A glutamate on a strand of the target, its negative charge close to leucine and tyrosine side chains, marks this binding site. The target is the LPS export ABC transporter protein LptC from Flavobacteriaceae, and the binder is a nanobody. Every structure and outcome here is predicted, and none is measured.

Target sequence: MKIKFFSLIGILLLVSSCKTYTVPVESFKKQMTESDSGQLKTVEINHPGFYSQSNSNRNLNYEANSIKSIEVFDKKGNKVKLENSPKLEMRITKKDGKKNILLFDTVIVQNDTLKGARSRLIQNLTREIALIDIEKIEIQDSGKVYEYQ

Starting nanobody: QVQLVESGGGSVQAGGSLRLSCAASGRTSSLYLMAWFRQAPGKERENVAVIFFSPFPPYYAESVKGRFTISRDNAKNTVYLQMNSLKPEDTAVYYCAAISRRNKRASDPSDYDYWGQGTQVTVSS

Predicted structure:
């Protein structure tokens, strides 16, 4: 009983120990505006269908930011270069404590405002957040198997 | 193939309004986005506005933001550019354009697959 619960917690911790990176707001703004936030590019990803049917491997077409990589920091403070990917998720903590999770490759910065989406499919799941309202930006790999085609 | 046909151009005095239309026909289901560009005499063609077929909000060039609105009628495969508070600087040939291929940039006219023939907009002072 306690041993199984401890082992299950241990297994869950190992599975959920995906690396989380941070990036200062000023650095994020600089990197995203140097990549020209107005230069969204068309992309296609392999996106399994909702029902996972054998012939439902539909590609999803959308627009992604043009950044190739983003410099971030790990927990030890080391600089790390993350390549842009449909797998990356951003967590944005606002100064009021509210958190927003966005798909990193959908994020742009325009007029001191961060714009991005929580879904590539569902309208009304976009967010606009003034950079001045942001306390912390975190990025991590979602572990999903999306690949640019 | 996709064909794009602009309409609604003309002459107007400064402060006036015009609405441009771009009707798309053919294999429009492959389109990622549609855009308006403009070219004034002696200048390079520049992006004015982009409407994405994904959930993204439209993009506007800074010079037109707040005055121009791009919209889409999915049922008619038509994109509109509502132009308000027009200035002489807005005088140009306006082109509708679309992208159907991946790895293309929305801001770069050389990356667009389809173009209309253009419609003249003239704003007199």

Numbering runs sequentially along each chain, without an antibody scheme. At the start, the nanobody's CDR1 and CDR2 loops meet that glutamate, E63, while CDR3 runs alongside target L40 to E44. All substitutions are in the nanobody, and each design is made from and compared with the baseline, the best design so far.

## Design 1

Q: F53 in CDR2 has no lasting contact with the target. What does F53R do?

A: It comes out ahead in the prediction and becomes the baseline. R53 only grazes target N61, E63 and Q123, but arginine may suit these polar surroundings better than phenylalanine. Binder Y32 also gains a hydrogen bond to the backbone of target V43.

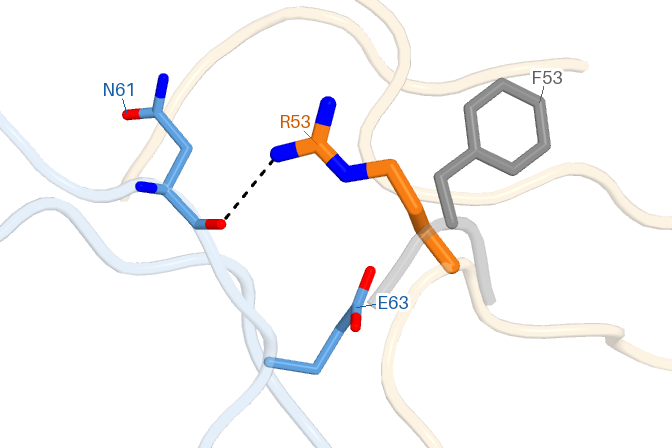
F53R near target N61 and E63, with the old side chain gray, the new one orange and target residues blue. Only one of the repeated predictions is pictured each time, with dashes for its possible hydrogen bonds; the description keeps to bonds found in a majority of the models.

## Design 2

Q: In CDR3, R101 and N103 both hydrogen-bond through their backbones to target T42. How does R101T+N103K fare?

A: It falls far behind, with no reliable placement on the target. Side chains can shape a loop even when the backbone does the bonding, but this pair cannot show which substitution matters.

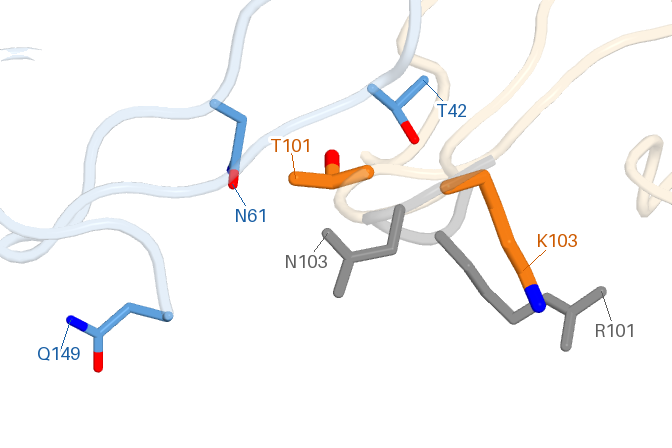
R101T+N103K laid onto the baseline pose, with target T42, N61 and Q149.

## Design 3

Q: P57 in CDR2 rests against target I108 and K115. R102 in CDR3 contacts target V43 and Q149 and forms a salt bridge with E44. What follows from P57W+R102H?

A: The prediction puts it far behind, and its pose is uncertain. Losing either proline's rigidity or arginine's charge could be responsible.

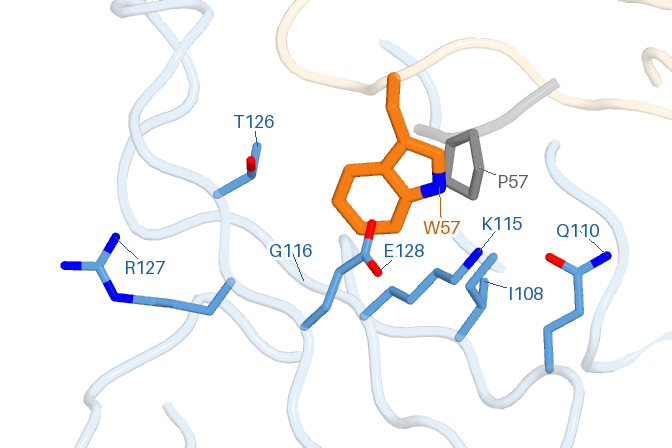
P57W among target residues including I108, Q110 and K115.

## Design 4

Q: R53 brushes target N61, E63 and Q123, while S107 in CDR3 hydrogen-bonds to the backbone of target G38. Where does R53Y+S107Q land?

A: Far behind the baseline, without a dependable pose. Restoring a ring at 53 may undo arginine's benefit, and glutamine may be too long to reproduce serine's bond.

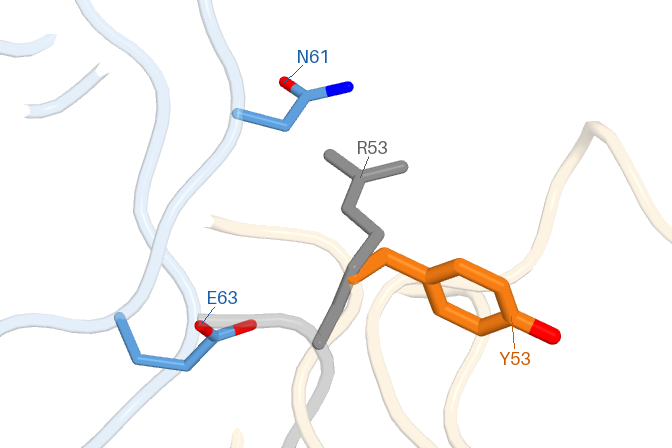
R53Y beside target N61 and E63.

## Design 5

Q: Y59 in CDR2 lies against target S37 and G38, and binder R102 pairs with target E44. What about Y59M+R102Y?

A: This design comes out far behind, and the prediction settles on no clear complex. Tyrosine cannot keep the salt bridge, a plausible cost, though Y59M may contribute.

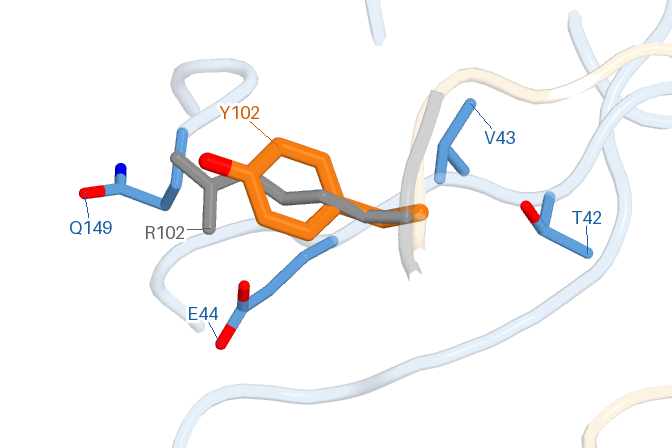
R102Y with target T42, V43, E44 and Q149.

## Design 6

Q: In CDR2, F52 touches target S37, L40 and E63, and P55 touches target T126. How does F52R+P55H compare?

A: It comes out ahead, and both substitutions enter the baseline. R52 still lies against target L40 and adds a salt bridge with E63. H55 contacts target G116 and T126 and hydrogen-bonds to the T106 backbone. Binder Y59 and A106 lose contacts, which the new charge pairing may outweigh, although neither substitution is isolated here.

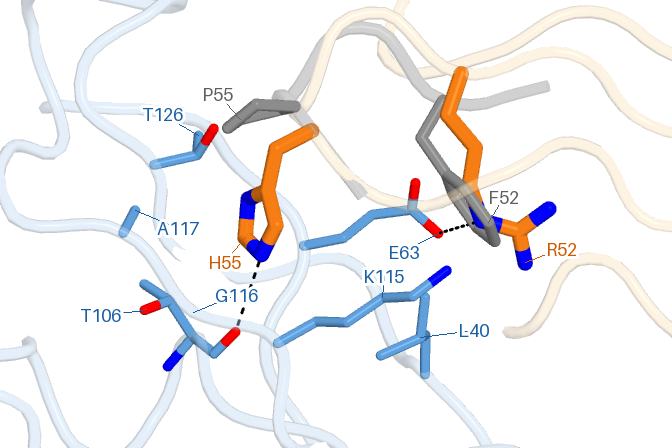
F52R+P55H with target residues including L40, E63, T106 and T126.

## Design 7

Q: Binder H55 bonds to the backbone of target T106, and binder N103 to target T42. What does H55S+N103L bring?

A: A result far behind the baseline, with no trustworthy pose. Serine may fill too little space, or leucine may disturb CDR3's shape.

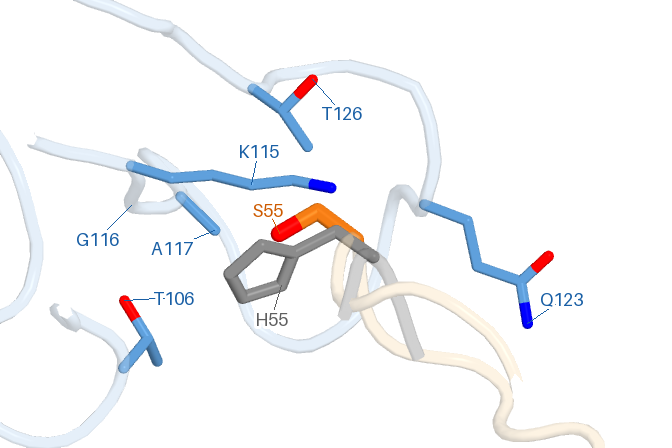
H55S near target residues including T106, G116 and T126.

## Design 8

Q: In CDR2, S54 skims target E63 and Q123, while F56 nestles against target L40, E63, T106 and I108. What happens with S54D+F56L?

A: It trails far behind and cannot be placed reliably. Aspartate may repel target E63, and leucine may cover the hydrophobic patch less fully than a ring.

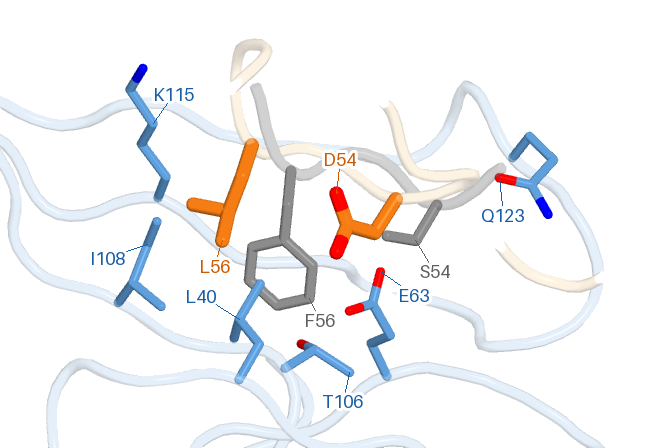
S54D+F56L laid onto the baseline pose, with target residues including L40, E63 and I108.

## Design 9

Q: With the same contacts at S54 and F56 as the starting point, how does S54T+F56Y do?

A: The pair comes out ahead in the prediction and is carried forward. T54 sits against target Q123. Y56 keeps a ring against target L40, E63 and I108 and hydrogen-bonds to the backbones of E63 and T106. Adding polar bonds while preserving packing probably helps, though T54 may share the credit.

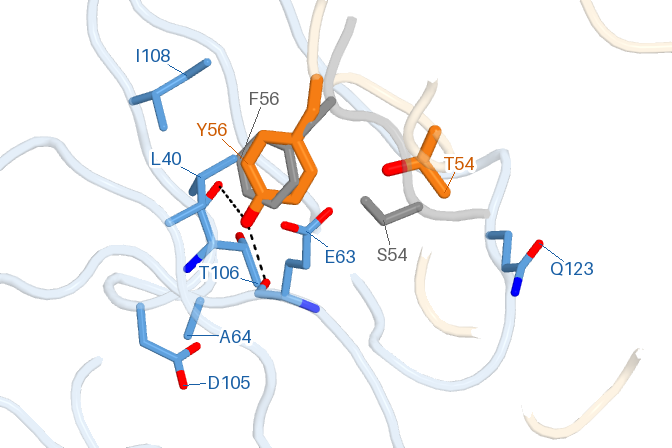
S54T+F56Y with target residues including E63, T106 and Q123.

## Design 10

Q: L33 in CDR1 just reaches target E63, and the backbone of binder N103 bonds to target T42. What does L33Q+N103A do?

A: It comes out far behind. The pose shifts: Q33 has no lasting contact, A103 meets target E63 instead of T42, and binder Y32 loses target T42 and V43. Slipping along this strand may explain the result.

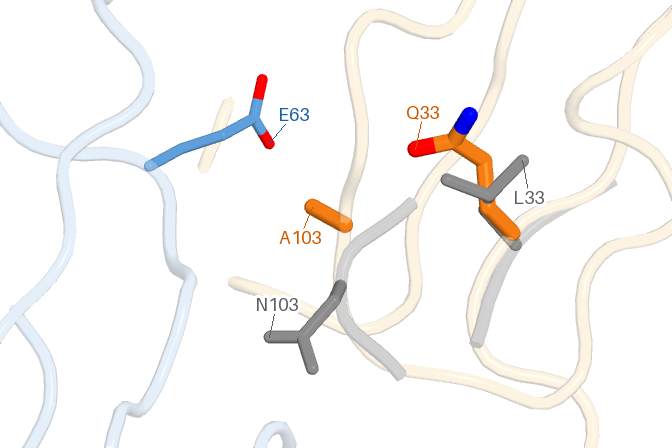
L33Q+N103A near target E63, with the old binder laid onto the new pose.

## Design 11

Q: Binder P57 now touches target Q110, while R102 still engages target V43, E44 and Q149. Where does P57Q+R102Q stand?

A: Behind the baseline. Q57 grazes target K115, and Q102 retains only target V43. Neutral, shorter glutamine gives up the salt bridge and the bond to target Q149, a likely cost that cannot be separated from losing proline.

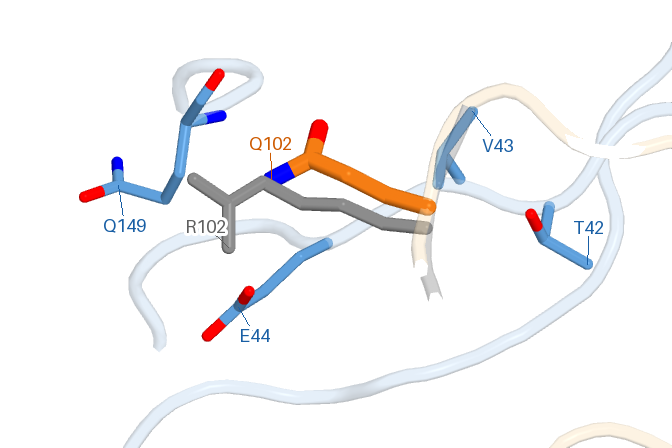
R102Q with target T42, V43, E44 and Q149.

## Design 12

Q: Binder Y56 touches target L40, E63 and I108, and K104 in CDR3 bonds through its backbone to target T42. What comes of Y56R+K104R?

A: The prediction places it behind. Both arginines preserve their predecessors' hydrogen bonds, but R56 loses the packing against target E63 and I108, and binder Y32 and H55 lose bonds too. This suggests that position 56 needs the ring as well, though K104R is not cleared.

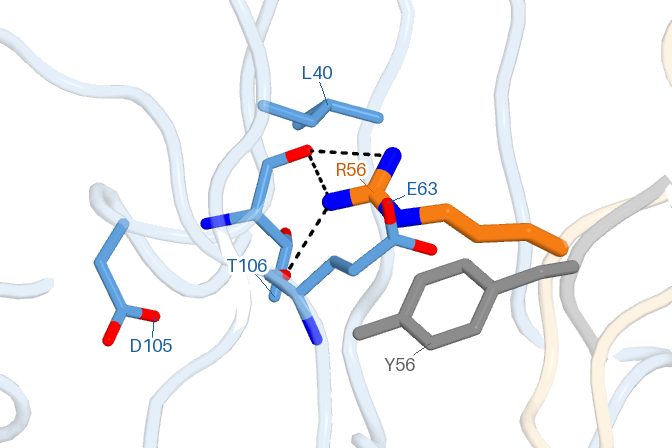
Y56R with target L40, E63, D105 and T106, the old binder laid onto the new pose.

## Design 13

Q: Binder R101 reaches target T42 through its backbone. What does R101T do alone?

A: It comes out about level, so the baseline stays. T101 makes the same bond, suggesting that the arginine side chain is dispensable. That points to N103K as the likelier problem in design 2, albeit on an earlier baseline.

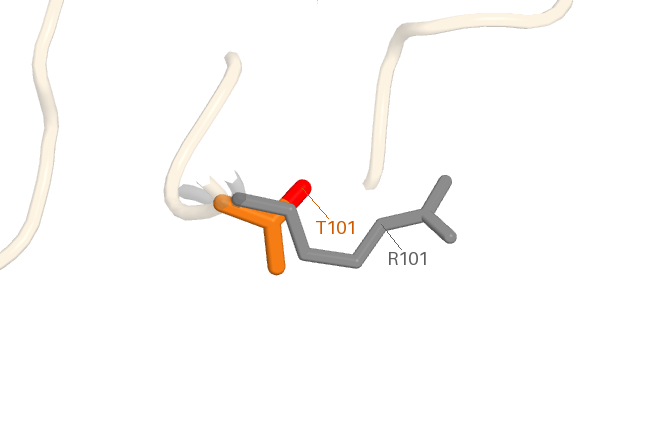
R101T, with no target residue close enough to draw.

## Design 14

Q: Binder P57 rests on target Q110. How does P57Y fare?

A: This single substitution lands far behind. Y57 touches target K115 and T126, but the pose shifts, breaking binder R52's salt bridge and binder H55's bond to target T106. Compact, rigid proline probably keeps CDR2 positioned for those contacts.

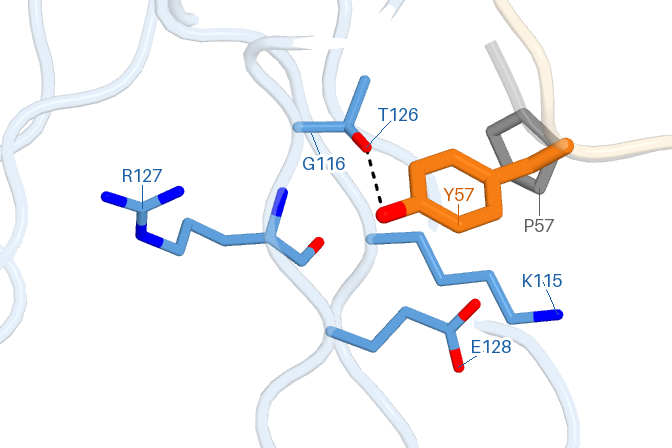
P57Y with target residues including K115 and T126, the old binder laid onto the new pose.

## Design 15

Q: Binder L33 lightly contacts target E63, and binder Y56 bonds to the backbones of target E63 and T106. What about L33E+Y56Q?

A: It finishes far behind, with its pose unresolved. Glutamate would bring a like charge near target E63, and glutamine removes the ring; either could hurt.

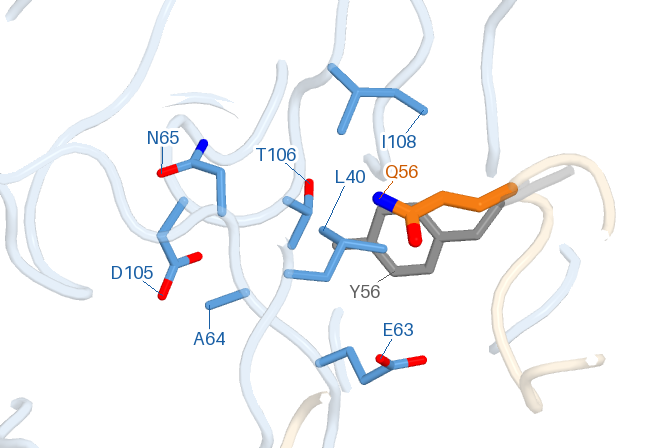
Y56Q laid onto the baseline pose, with target residues including L40, E63 and T106.

## Design 16

Q: Y32 in CDR1 touches target T42 and Y62 and hydrogen-bonds to target V43 and N61. Binder R101's backbone bonds to target T42. How does Y32V+R101T compare?

A: It comes out ahead and becomes the baseline. V32 loses tyrosine's hydrogen bonds but still touches target T42, N61 and Y62, and T101 keeps its backbone bond. Since R101T alone is level, Y32V probably supplies the gain. A smaller side chain may let the surfaces settle together, as binder L33, Y56 and K104 all gain packing.

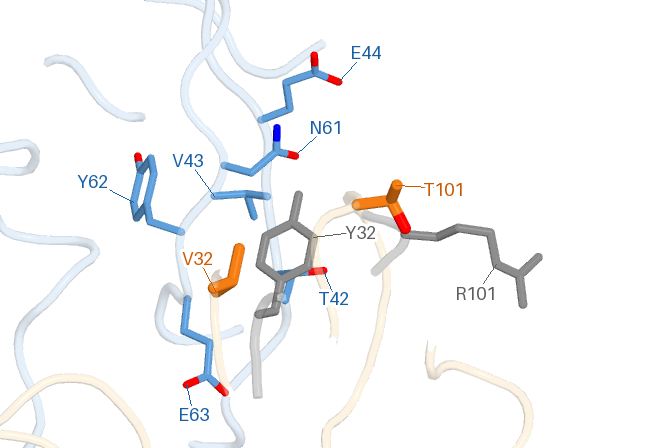
Y32V+R101T with target residues including T42, N61 and Y62.

## Design 17

Q: Binder H55 touches target K115, G116 and T126 and bonds to the T106 backbone. What does the reversion H55P do?

A: The prediction is about even, and H55 stays. Proline keeps the packing without the hydrogen bond, while binder T54 gains a bond to the backbone of target Q123. Histidine thus seems optional, hinting that F52R matters more in design 6.

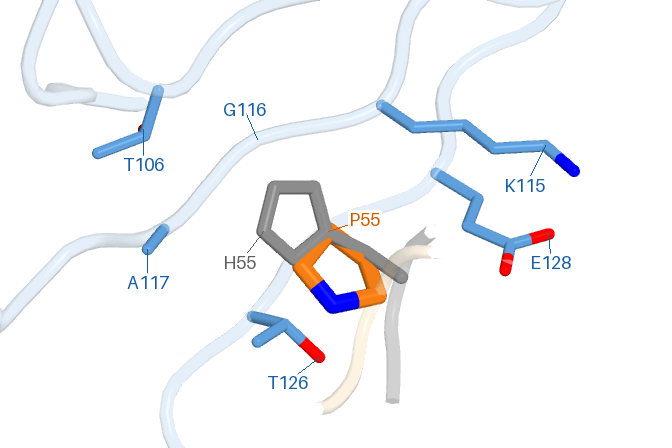
H55P with target residues including T106, K115, G116 and T126.

## Design 18

Q: Binder R53 now hydrogen-bonds to the backbones of target S119, I122 and Q123, while S100 in CDR3 brushes target N61. What follows from R53L+S100H?

A: It comes out behind. L53 only grazes target Q123, and H100 remains in faint contact with target N61. Leucine's side chain cannot donate hydrogen bonds to that target loop, the likeliest cost, though S100H is not tested separately.

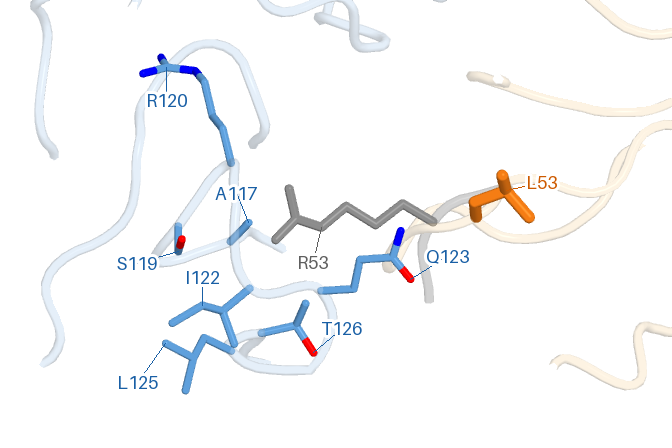
R53L with target residues including S119, I122 and Q123.

## What the target favors

Design 16 is the best overall, far ahead of the start in the prediction and with a confidently modelled interface. It carries Y32V+F52R+F53R+S54T+P55H+F56Y+R101T.

Final nanobody: QVQLVESGGGSVQAGGSLRLSCAASGRTSSLVLMAWFRQAPGKERENVAVIRRTHYPPYYAESVKGRFTISRDNAKNTVYLQMNSLKPEDTAVYYCAAISTRNKRASDPSDYDYWGQGTQVTVSS

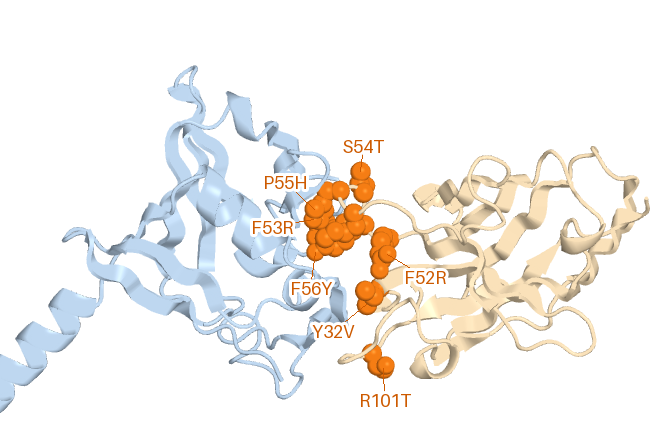
The final complex, with the target pale blue, the binder pale orange and side chains that differ from the start as orange spheres.

In CDR2, the predictions favor arginine at 52 to pair with target E63, and arginine at 53 to bond with the target backbone at S119, I122 and Q123. Tyrosine at 56 combines packing against target L40 and I108 with hydrogen bonds to the target backbone. Threonine suits 54, histidine or proline serves at 55, and proline is preferred at 57.

In CDR1, they favor compact valine at 32 beside leucine at 33. CDR3 holds target T42 largely through its backbone, accepting arginine or threonine at 101, while binder R102 supplies the charge opposite target E44.

The predictions argue against a bulky ring at 57. On the less certain evidence of paired substitutions, they also discourage replacing binder R102 or N103, removing the ring at 56, and placing acidic side chains at 33 or 54, close to target E63.